Target, Tax1-binding protein 3: MSYIPGQPVTAVVQRVEIHKLRQGENLILGFSIGGGIDQDPSQNPFSEDKTDKGIYVTRVSEGGPAEIAGLQIGDKIMQVNGWDMTMVTHDQARKRLTKRSEEVVRLLVTRQSLQKAVQQSMLS

Starting minibinder, 68 residues: SSKMSKQVRDFLAQLTRNLKQLKANLKDAEAGKGVSSKKAQRRAIKKYKRQIRNKIKFITFILKADEV

In silico complex, binder last:
């Protein structure tokens, strides 16, 4: 895919509030994460900038809390309950999301305006 | 896995199908199918090998993810 100067390929900010689901002893959010400053950013299929070491949503469980809240595959997680997620390791991000003391997490995410089209282009 | 969302399952399935097709295309190029010259053959082989490497990277990224 080629870029045309002046055409917006912009990130849209979304606020997503997830109410964790109790499943046994665990509170689950119903999505998966990839990325982190300790990971190879060139492997990330979702980022526009292939040096972006951010935390990205790689999976959203069908019918789960994250899907109900409107989280989508390819979302970049910028903050969790006000805490920065842009400059953290993978494990730091996982721990930040899975604090047992927090039954509600409020995410600030960015979402590409052409996210599905770009992902489909990368598949062909 | 049944724990994986339909969106990610479909995405991974599509990536896997694309990878199989790229490997088939590489095999055809190595056999000289669909190429007009030896130079075109070498370019096609190089292209498909790069595309295969990139596809494996993307699949690996998705598979290395942690559930939360």
């Amino acid at each position: 895919m080629s870029y045309i100067p002046g055409q917006p390929v912009t990130a849209v900010v979304q606020r997503v509030e997830i109410h964790k689901l109790r499943q046994g002893e665990n509170l689950i959010l119903g999505f998966s994460i990839g990325g982190g400053i300790d990971q190879d950013p060139s492997q990330n299929p979702f980022s526009e900038d292939k040096t972006d070491k951010g935390i990205y949503v790689t999976r959203v469980s069908e019918g789960g809390p994250a899907e109900i809240a409107g989280l989508q595959i390819g979302d970049k997680i910028m903050q969790v309950n006000g805490w920065d997620m842009t400059m953290v390791t993978h494990d730091q991000a996982r721990k930040r999301l899975t604090k047992r003391s927090e039954e509600v997490v409020r995410l600030l995410v960015t979402r590409q305006s052409l996210q599905k089209a770009v992902q489909q282009s990368m598949l062909s | 896995s049944s724990k994986m969302s339909k969106q990610v399952r479909d995405f991974l399935a599509q990536l896997t199908r694309n990878l199989k097709q790229l490997k088939a295309n590489l095999k055809d190029a190595e056999a000289g199918k669909g190429v007009s010259s030896k130079k075109a053959q070498r370019r096609a082989i190089k292209k498909y090998k790069r595309q295969i490497r990139n596809k494996i990277k993307f699949i690996t990224f998705i598979l290395k993810a942690d559930e939360v």

The binder met its site with two helices and a short C-terminal strand. The strand paired with the backbone of target Leu29, Phe31 and Ile33. Helix 1 lay against target Arg59, Ile73 and Leu123, while helix 2 covered the target's Gln43 to Phe46 stretch and reached its Met122. All structures and outcomes here were computed, and none was measured. Residues belong to the binder unless marked as the target's, and the parent is the best design at each point.

The first candidate, Leu15Glu, replaced a helix 1 leucine that rested on target Leu123. Predicted binding was essentially unchanged, and the parent stayed. The glutamate found no lasting partner, suggesting that the leucine's contact mattered little in this pose.

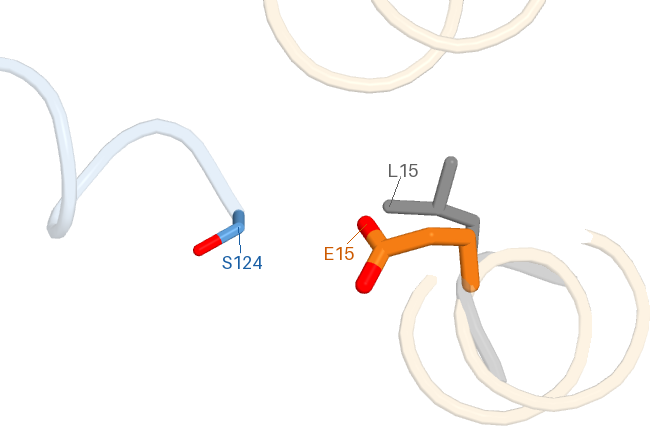
Leu15Glu near target Ser124, with the old side chain gray, the new one orange and the target blue. Each close-up shows one of several predicted models, with close polar atoms joined by dashes; some don't hold up in repeat predictions, and the text doesn't count them.

Gln7Ile + Leu15Ala altered helix 1 residues that touched target Ile73 and Leu123, respectively. Predicted affinity held about level, and neither mutation was kept. Ile7 only grazed target Arg59 and Ala15 made no stable contact, though new contacts from Thr60 and Lys64 to target Gln43 may have compensated.

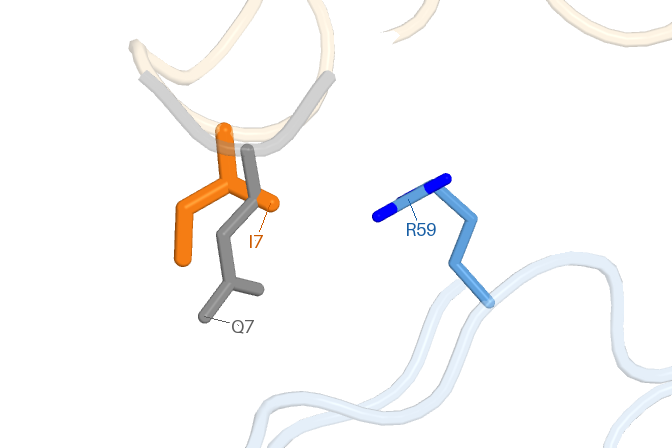
Gln7Ile beside target Arg59.

Lys55Leu removed a helix 2 lysine that hydrogen-bonded to the backbone of target Met122. It was predicted to boost binding greatly and became the parent. Leu55 itself had no consistent target contact, but the pose shifted, and Lys3 gained backbone pairing and a salt bridge with target Glu62. The benefit may have come from this repositioning, with a nonpolar residue at 55 favoring a different seating of the helices.

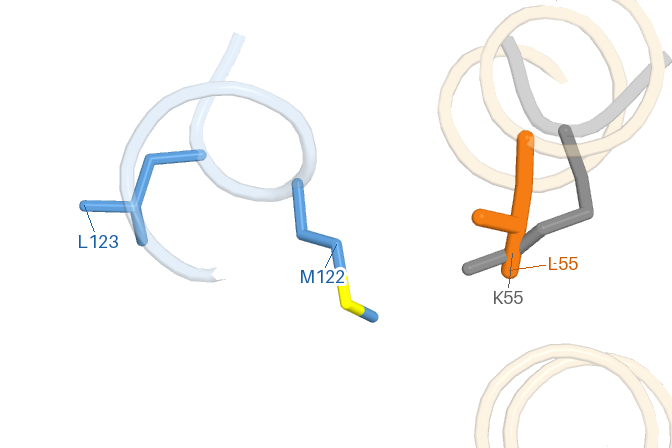
Lys55Leu with target Met122 and Leu123.

In the loop after helix 2, Ala65Gly trimmed a residue that touched target Thr58 and hydrogen-bonded through its backbone to target Arg59. Predicted affinity increased, and the mutation was carried forward. Gly65 kept only the hydrogen bond, while Gln7 gained one to target Gln72. Glycine's flexibility may have eased the turn into the strand.

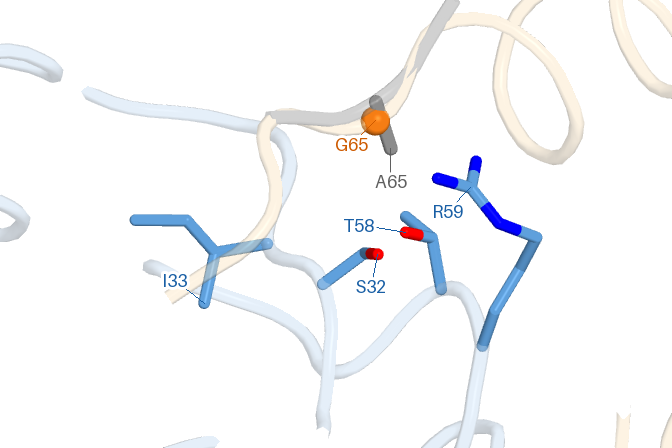
Ala65Gly among target Ser32, Ile33, Thr58 and Arg59.

Val8Tyr + Phe11Trp enlarged two helix 1 residues: Val8 sat against target Arg59, Val60 and Ile73, and Phe11 against target Ile73, Leu114 and Val118. The result was a large predicted loss, and the parent stood. Tyr8 retained only target Arg59, and Trp11 exchanged the target's Leu114 and Val118 for its Phe46. The larger rings probably fitted poorly, although neither could be blamed alone.

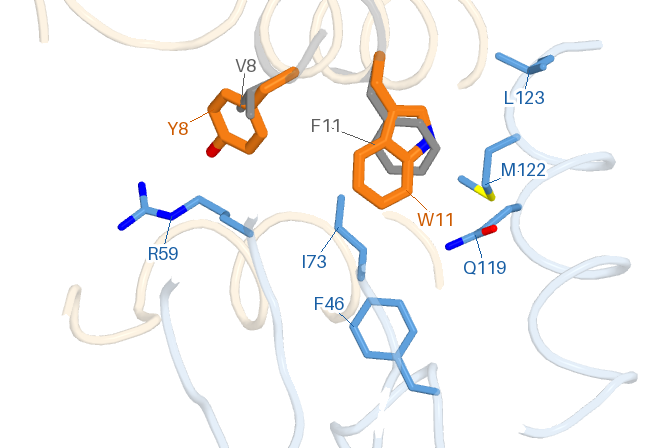
Val8Tyr + Phe11Trp with target Phe46, Arg59, Ile73 and Met122.

Ser2Met changed an N-terminal residue that had no regular contact with the target. There was no appreciable predicted gain or loss, so serine stayed. Met2 reached target Phe31, Arg59 and Ser61, but packing from a presumably mobile chain end seemed to add little.

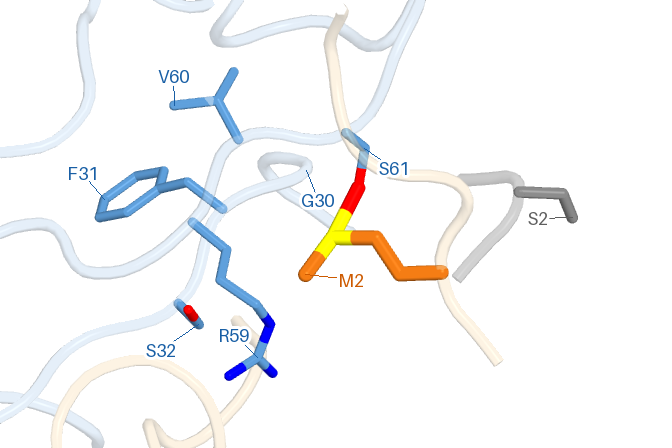
Ser2Met near target Phe31, Arg59 and Ser61.

Asn18Leu + Lys64Gly changed a helix 1 residue that brushed target Val118 and a helix 2 residue that brushed target Arg59. Predicted binding was stronger, making this the new parent. Leu18 settled against target Met122, Gly64 remained marginal, and Gln14 gained a hydrogen bond to target Gln115. Leucine suits a nonpolar methionine neighbor, and glycine could have loosened the helix end, but their contributions were not separated.

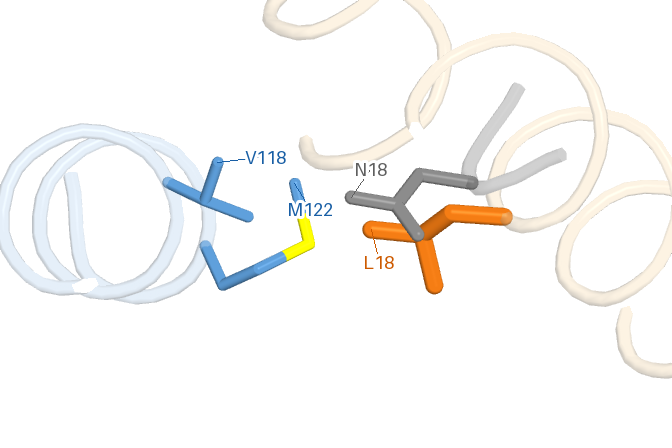
Asn18Leu with target Val118 and Met122.

In Gln7Asn + Leu15Phe, the outgoing glutamine hydrogen-bonded to target Gln72 and touched target Ile73, while the leucine now just reached target Val118. Predicted affinity decreased, and the pair was dropped. Phe15 contacted target Pro45 and Val118, but the shorter Asn7 lost its partners, and Gln14 and Leu22 let go of target Gln115 and Met122. Those losses apparently outweighed the added packing.

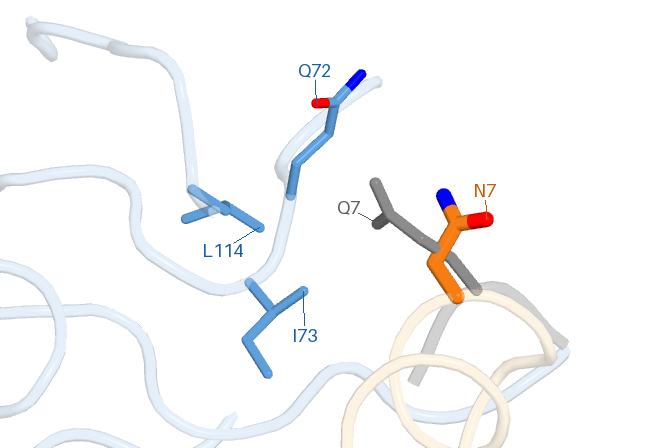
Gln7Asn with target Gln72, Ile73 and Leu114.

Lys57Gln neutralized a helix 2 residue lying against target Gln43. Predicted binding stayed much the same, and the lysine was retained. Gln57 preserved the contact and added a hydrogen bond to that residue's backbone, which may simply have replaced a bond to water.

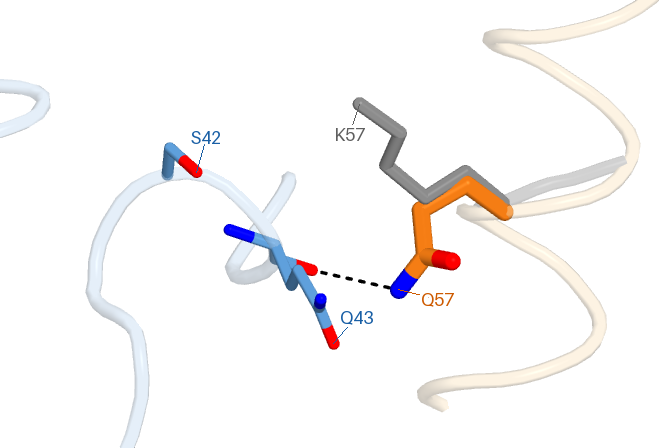
Lys57Gln beside target Ser42 and Gln43.

Asp66Glu lengthened a strand residue that paired with the backbone of target Ile33 and hydrogen-bonded to target His90. The candidate roughly matched the parent in predicted affinity and was not adopted. Glu66 kept both interactions and formed a salt bridge with target Arg94, perhaps offset by repulsion from nearby target Asp91.

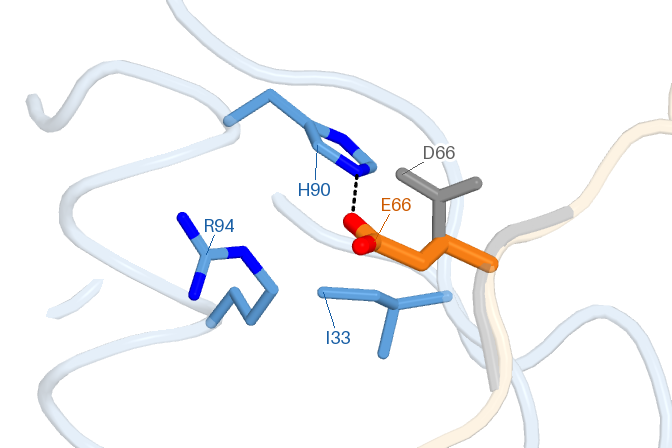
Asp66Glu with target Ile33, His90 and Arg94.

Leu15Arg put a positive charge where leucine skimmed target Val118. It was predicted to diminish binding sharply and was discarded. Arg15 held no target contact, and Phe11 came away from target Leu114 and Val118. Since glutamate and alanine had been tolerated in the starting design, either positive charge was the problem or the shifted pose depended more on Leu15.

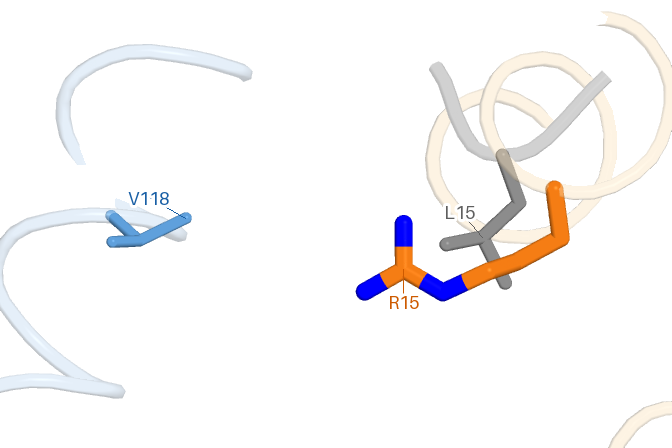
Leu15Arg near target Val118.

Phe61Leu removed a helix 2 ring nestled among target Gly34, Gln43, Asn44, Pro45, Phe46 and Thr58. Predicted binding was weaker, so phenylalanine remained. Leu61 still reached target Pro45, Phe46 and Thr58 but not the rest, and neighboring Ile62 also lost packing. Leucine was probably too small to fill the pocket.

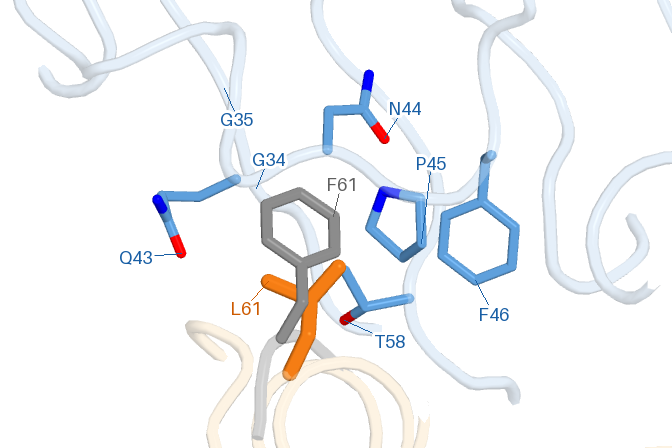
Phe61Leu among target Gly34, Gln43, Pro45, Phe46 and Thr58.

Phe61Asp placed a short acidic side chain in the same pocket. Predicted affinity decreased steeply, leaving the parent in place. Asp61 touched only target Pro45. Beyond the lost packing, drawing a charge out of water into this site was likely costly.

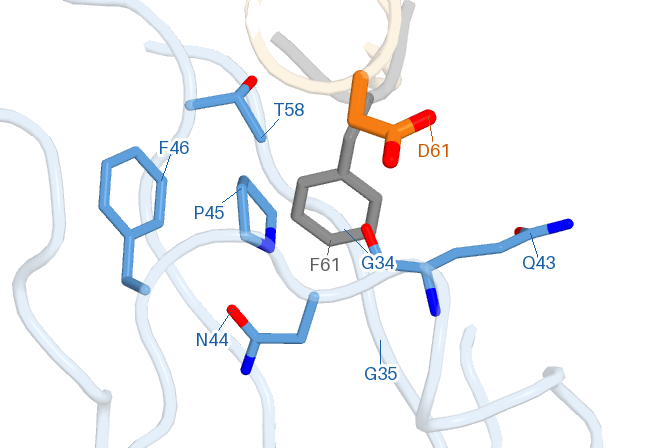
Phe61Asp with target Gly34, Asn44, Pro45 and Phe46.

Gln7Leu + Phe11Gly replaced the glutamine at target Gln72 and Ile73 and removed the ring at target Leu114 and Val118. A large predicted loss followed, and neither mutation was kept. Both positions disengaged, and Lys3 and Ser5 lost backbone pairing with target Glu62 and Val60. Glycine could have left a cavity and destabilized helix 1, but its effect was not isolated.

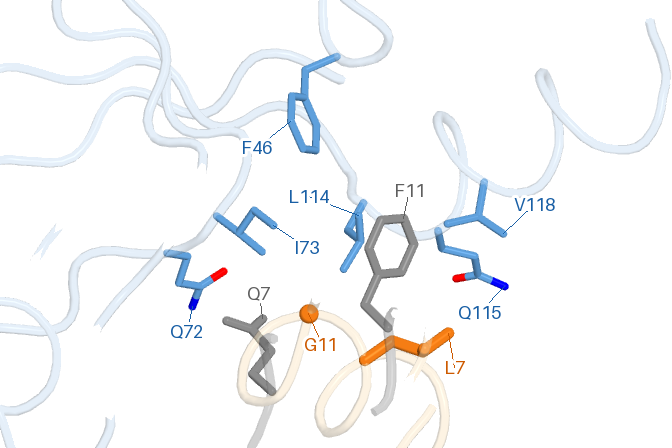
Gln7Leu + Phe11Gly with target Gln72, Ile73, Leu114 and Val118.

Arg50Lys exchanged a helix 2 residue that touched target Ser124 and hydrogen-bonded to its backbone. Predicted affinity hardly moved, and the parent was unchanged. Lys50 made the same interactions, so either long, basic side chain seemed adequate.

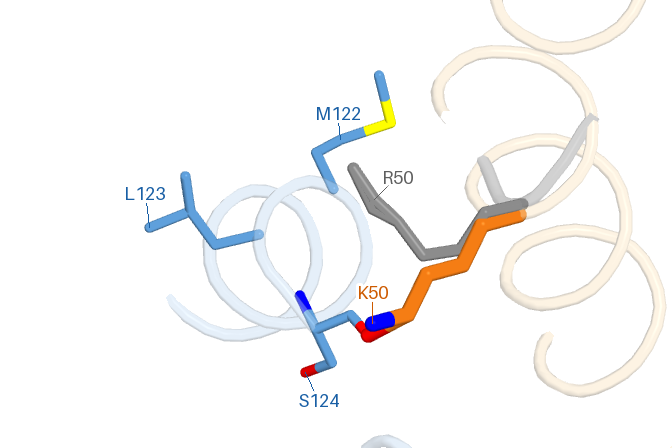
Arg50Lys near target Met122, Leu123 and Ser124.

Leu15Lys replaced the helix 1 leucine at the edge of target Val118. Predicted binding was far weaker, and the candidate was set aside. Lys15 scarcely reached target Gln120, while Gln7 lost target Gln72 and Phe11 lost target Leu114. As with arginine, a positive charge here appeared to unsettle the neighboring contacts in this parent.

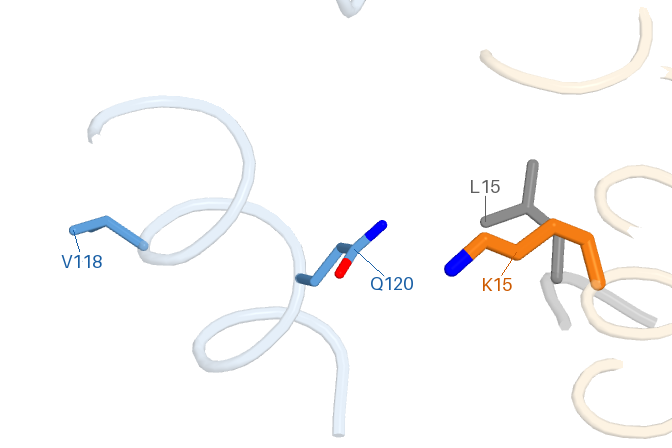
Leu15Lys with target Val118 and Gln120.

On the strand, Glu67Thr removed a salt bridge to target Arg59. The predicted effect on binding was negligible, and glutamate stayed. Thr67 hydrogen-bonded to target Ser32 and Arg59, plausibly an even trade for the charge pair.

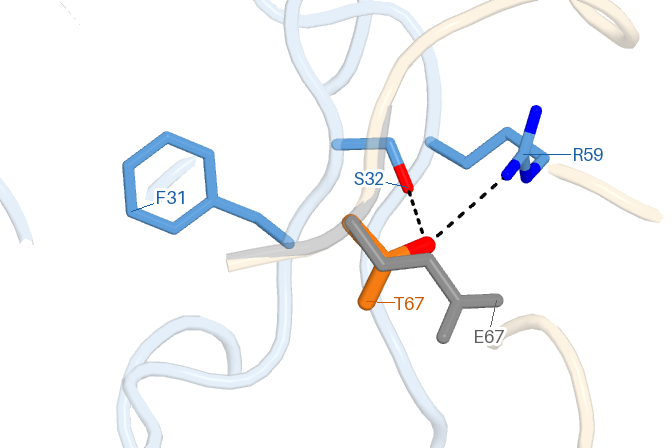
Glu67Thr with target Phe31, Ser32 and Arg59.

Phe61Gln substituted a neutral amide for the ring lying between target Gly34, Thr58 and the target's Gln43 to Phe46 stretch. It was predicted to diminish binding greatly and was not retained. Gln61 hydrogen-bonded to target Gln43 and touched target Pro45 but lost the remaining packing. Together with leucine and aspartate, this suggested that the pocket needed both bulk and nonpolar character.

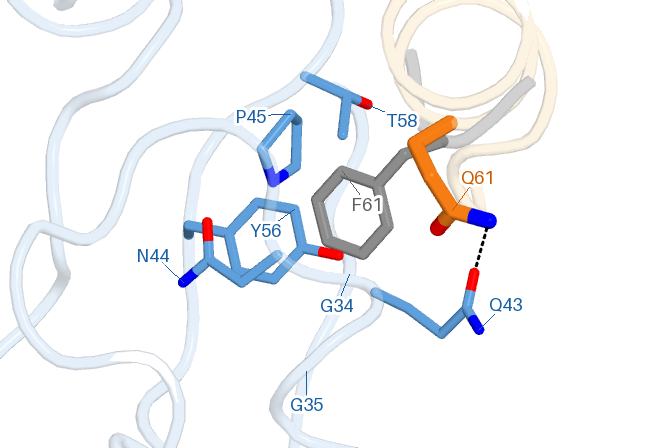
Phe61Gln among target Gly34, Gln43, Pro45 and Thr58.

The best design overall carried Asn18Leu + Lys55Leu + Lys64Gly + Ala65Gly. Its interface was modelled with confidence, and its predicted binding was far stronger than that of the start.

Final sequence: SSKMSKQVRDFLAQLTRLLKQLKANLKDAEAGKGVSSKKAQRRAIKKYKRQIRNLIKFITFILGGDEV

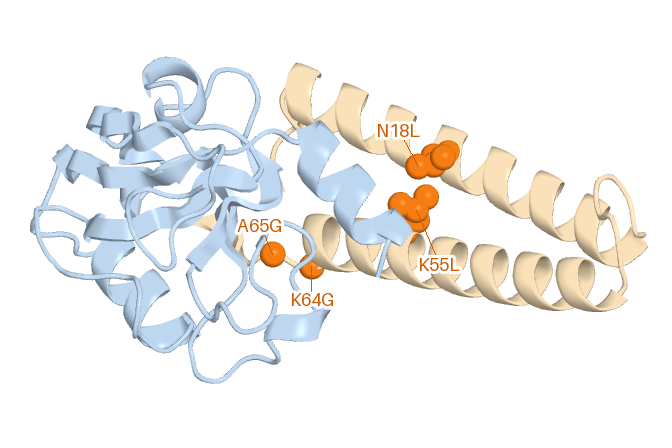
The final complex, with the target pale blue, the binder pale orange and side chains that differ from the start as orange spheres.

Against this target, the predictions favored a large aromatic residue at binder position 61, covering target Gly34, Pro45, Phe46 and their neighbors. They also favored nonpolar side chains facing the target's C-terminal helix: in the final model, Leu18, Leu22 and Leu55 gathered around target Met122, while Phe11 and Phe58 met target Val118. Glycine was preferred at 65, leading into a strand that paired with the target's backbone and ended in nonpolar Val68. Positions 50, 57, 66 and 67 accepted other polar residues, but added hydrogen bonds or salt bridges there brought no predicted gain. The predictions argued against smaller or polar residues at 61, positive charge at 15, and the paired mutations that enlarged Val8 and Phe11 or replaced Gln7 while removing the ring at 11 or adding one at 15.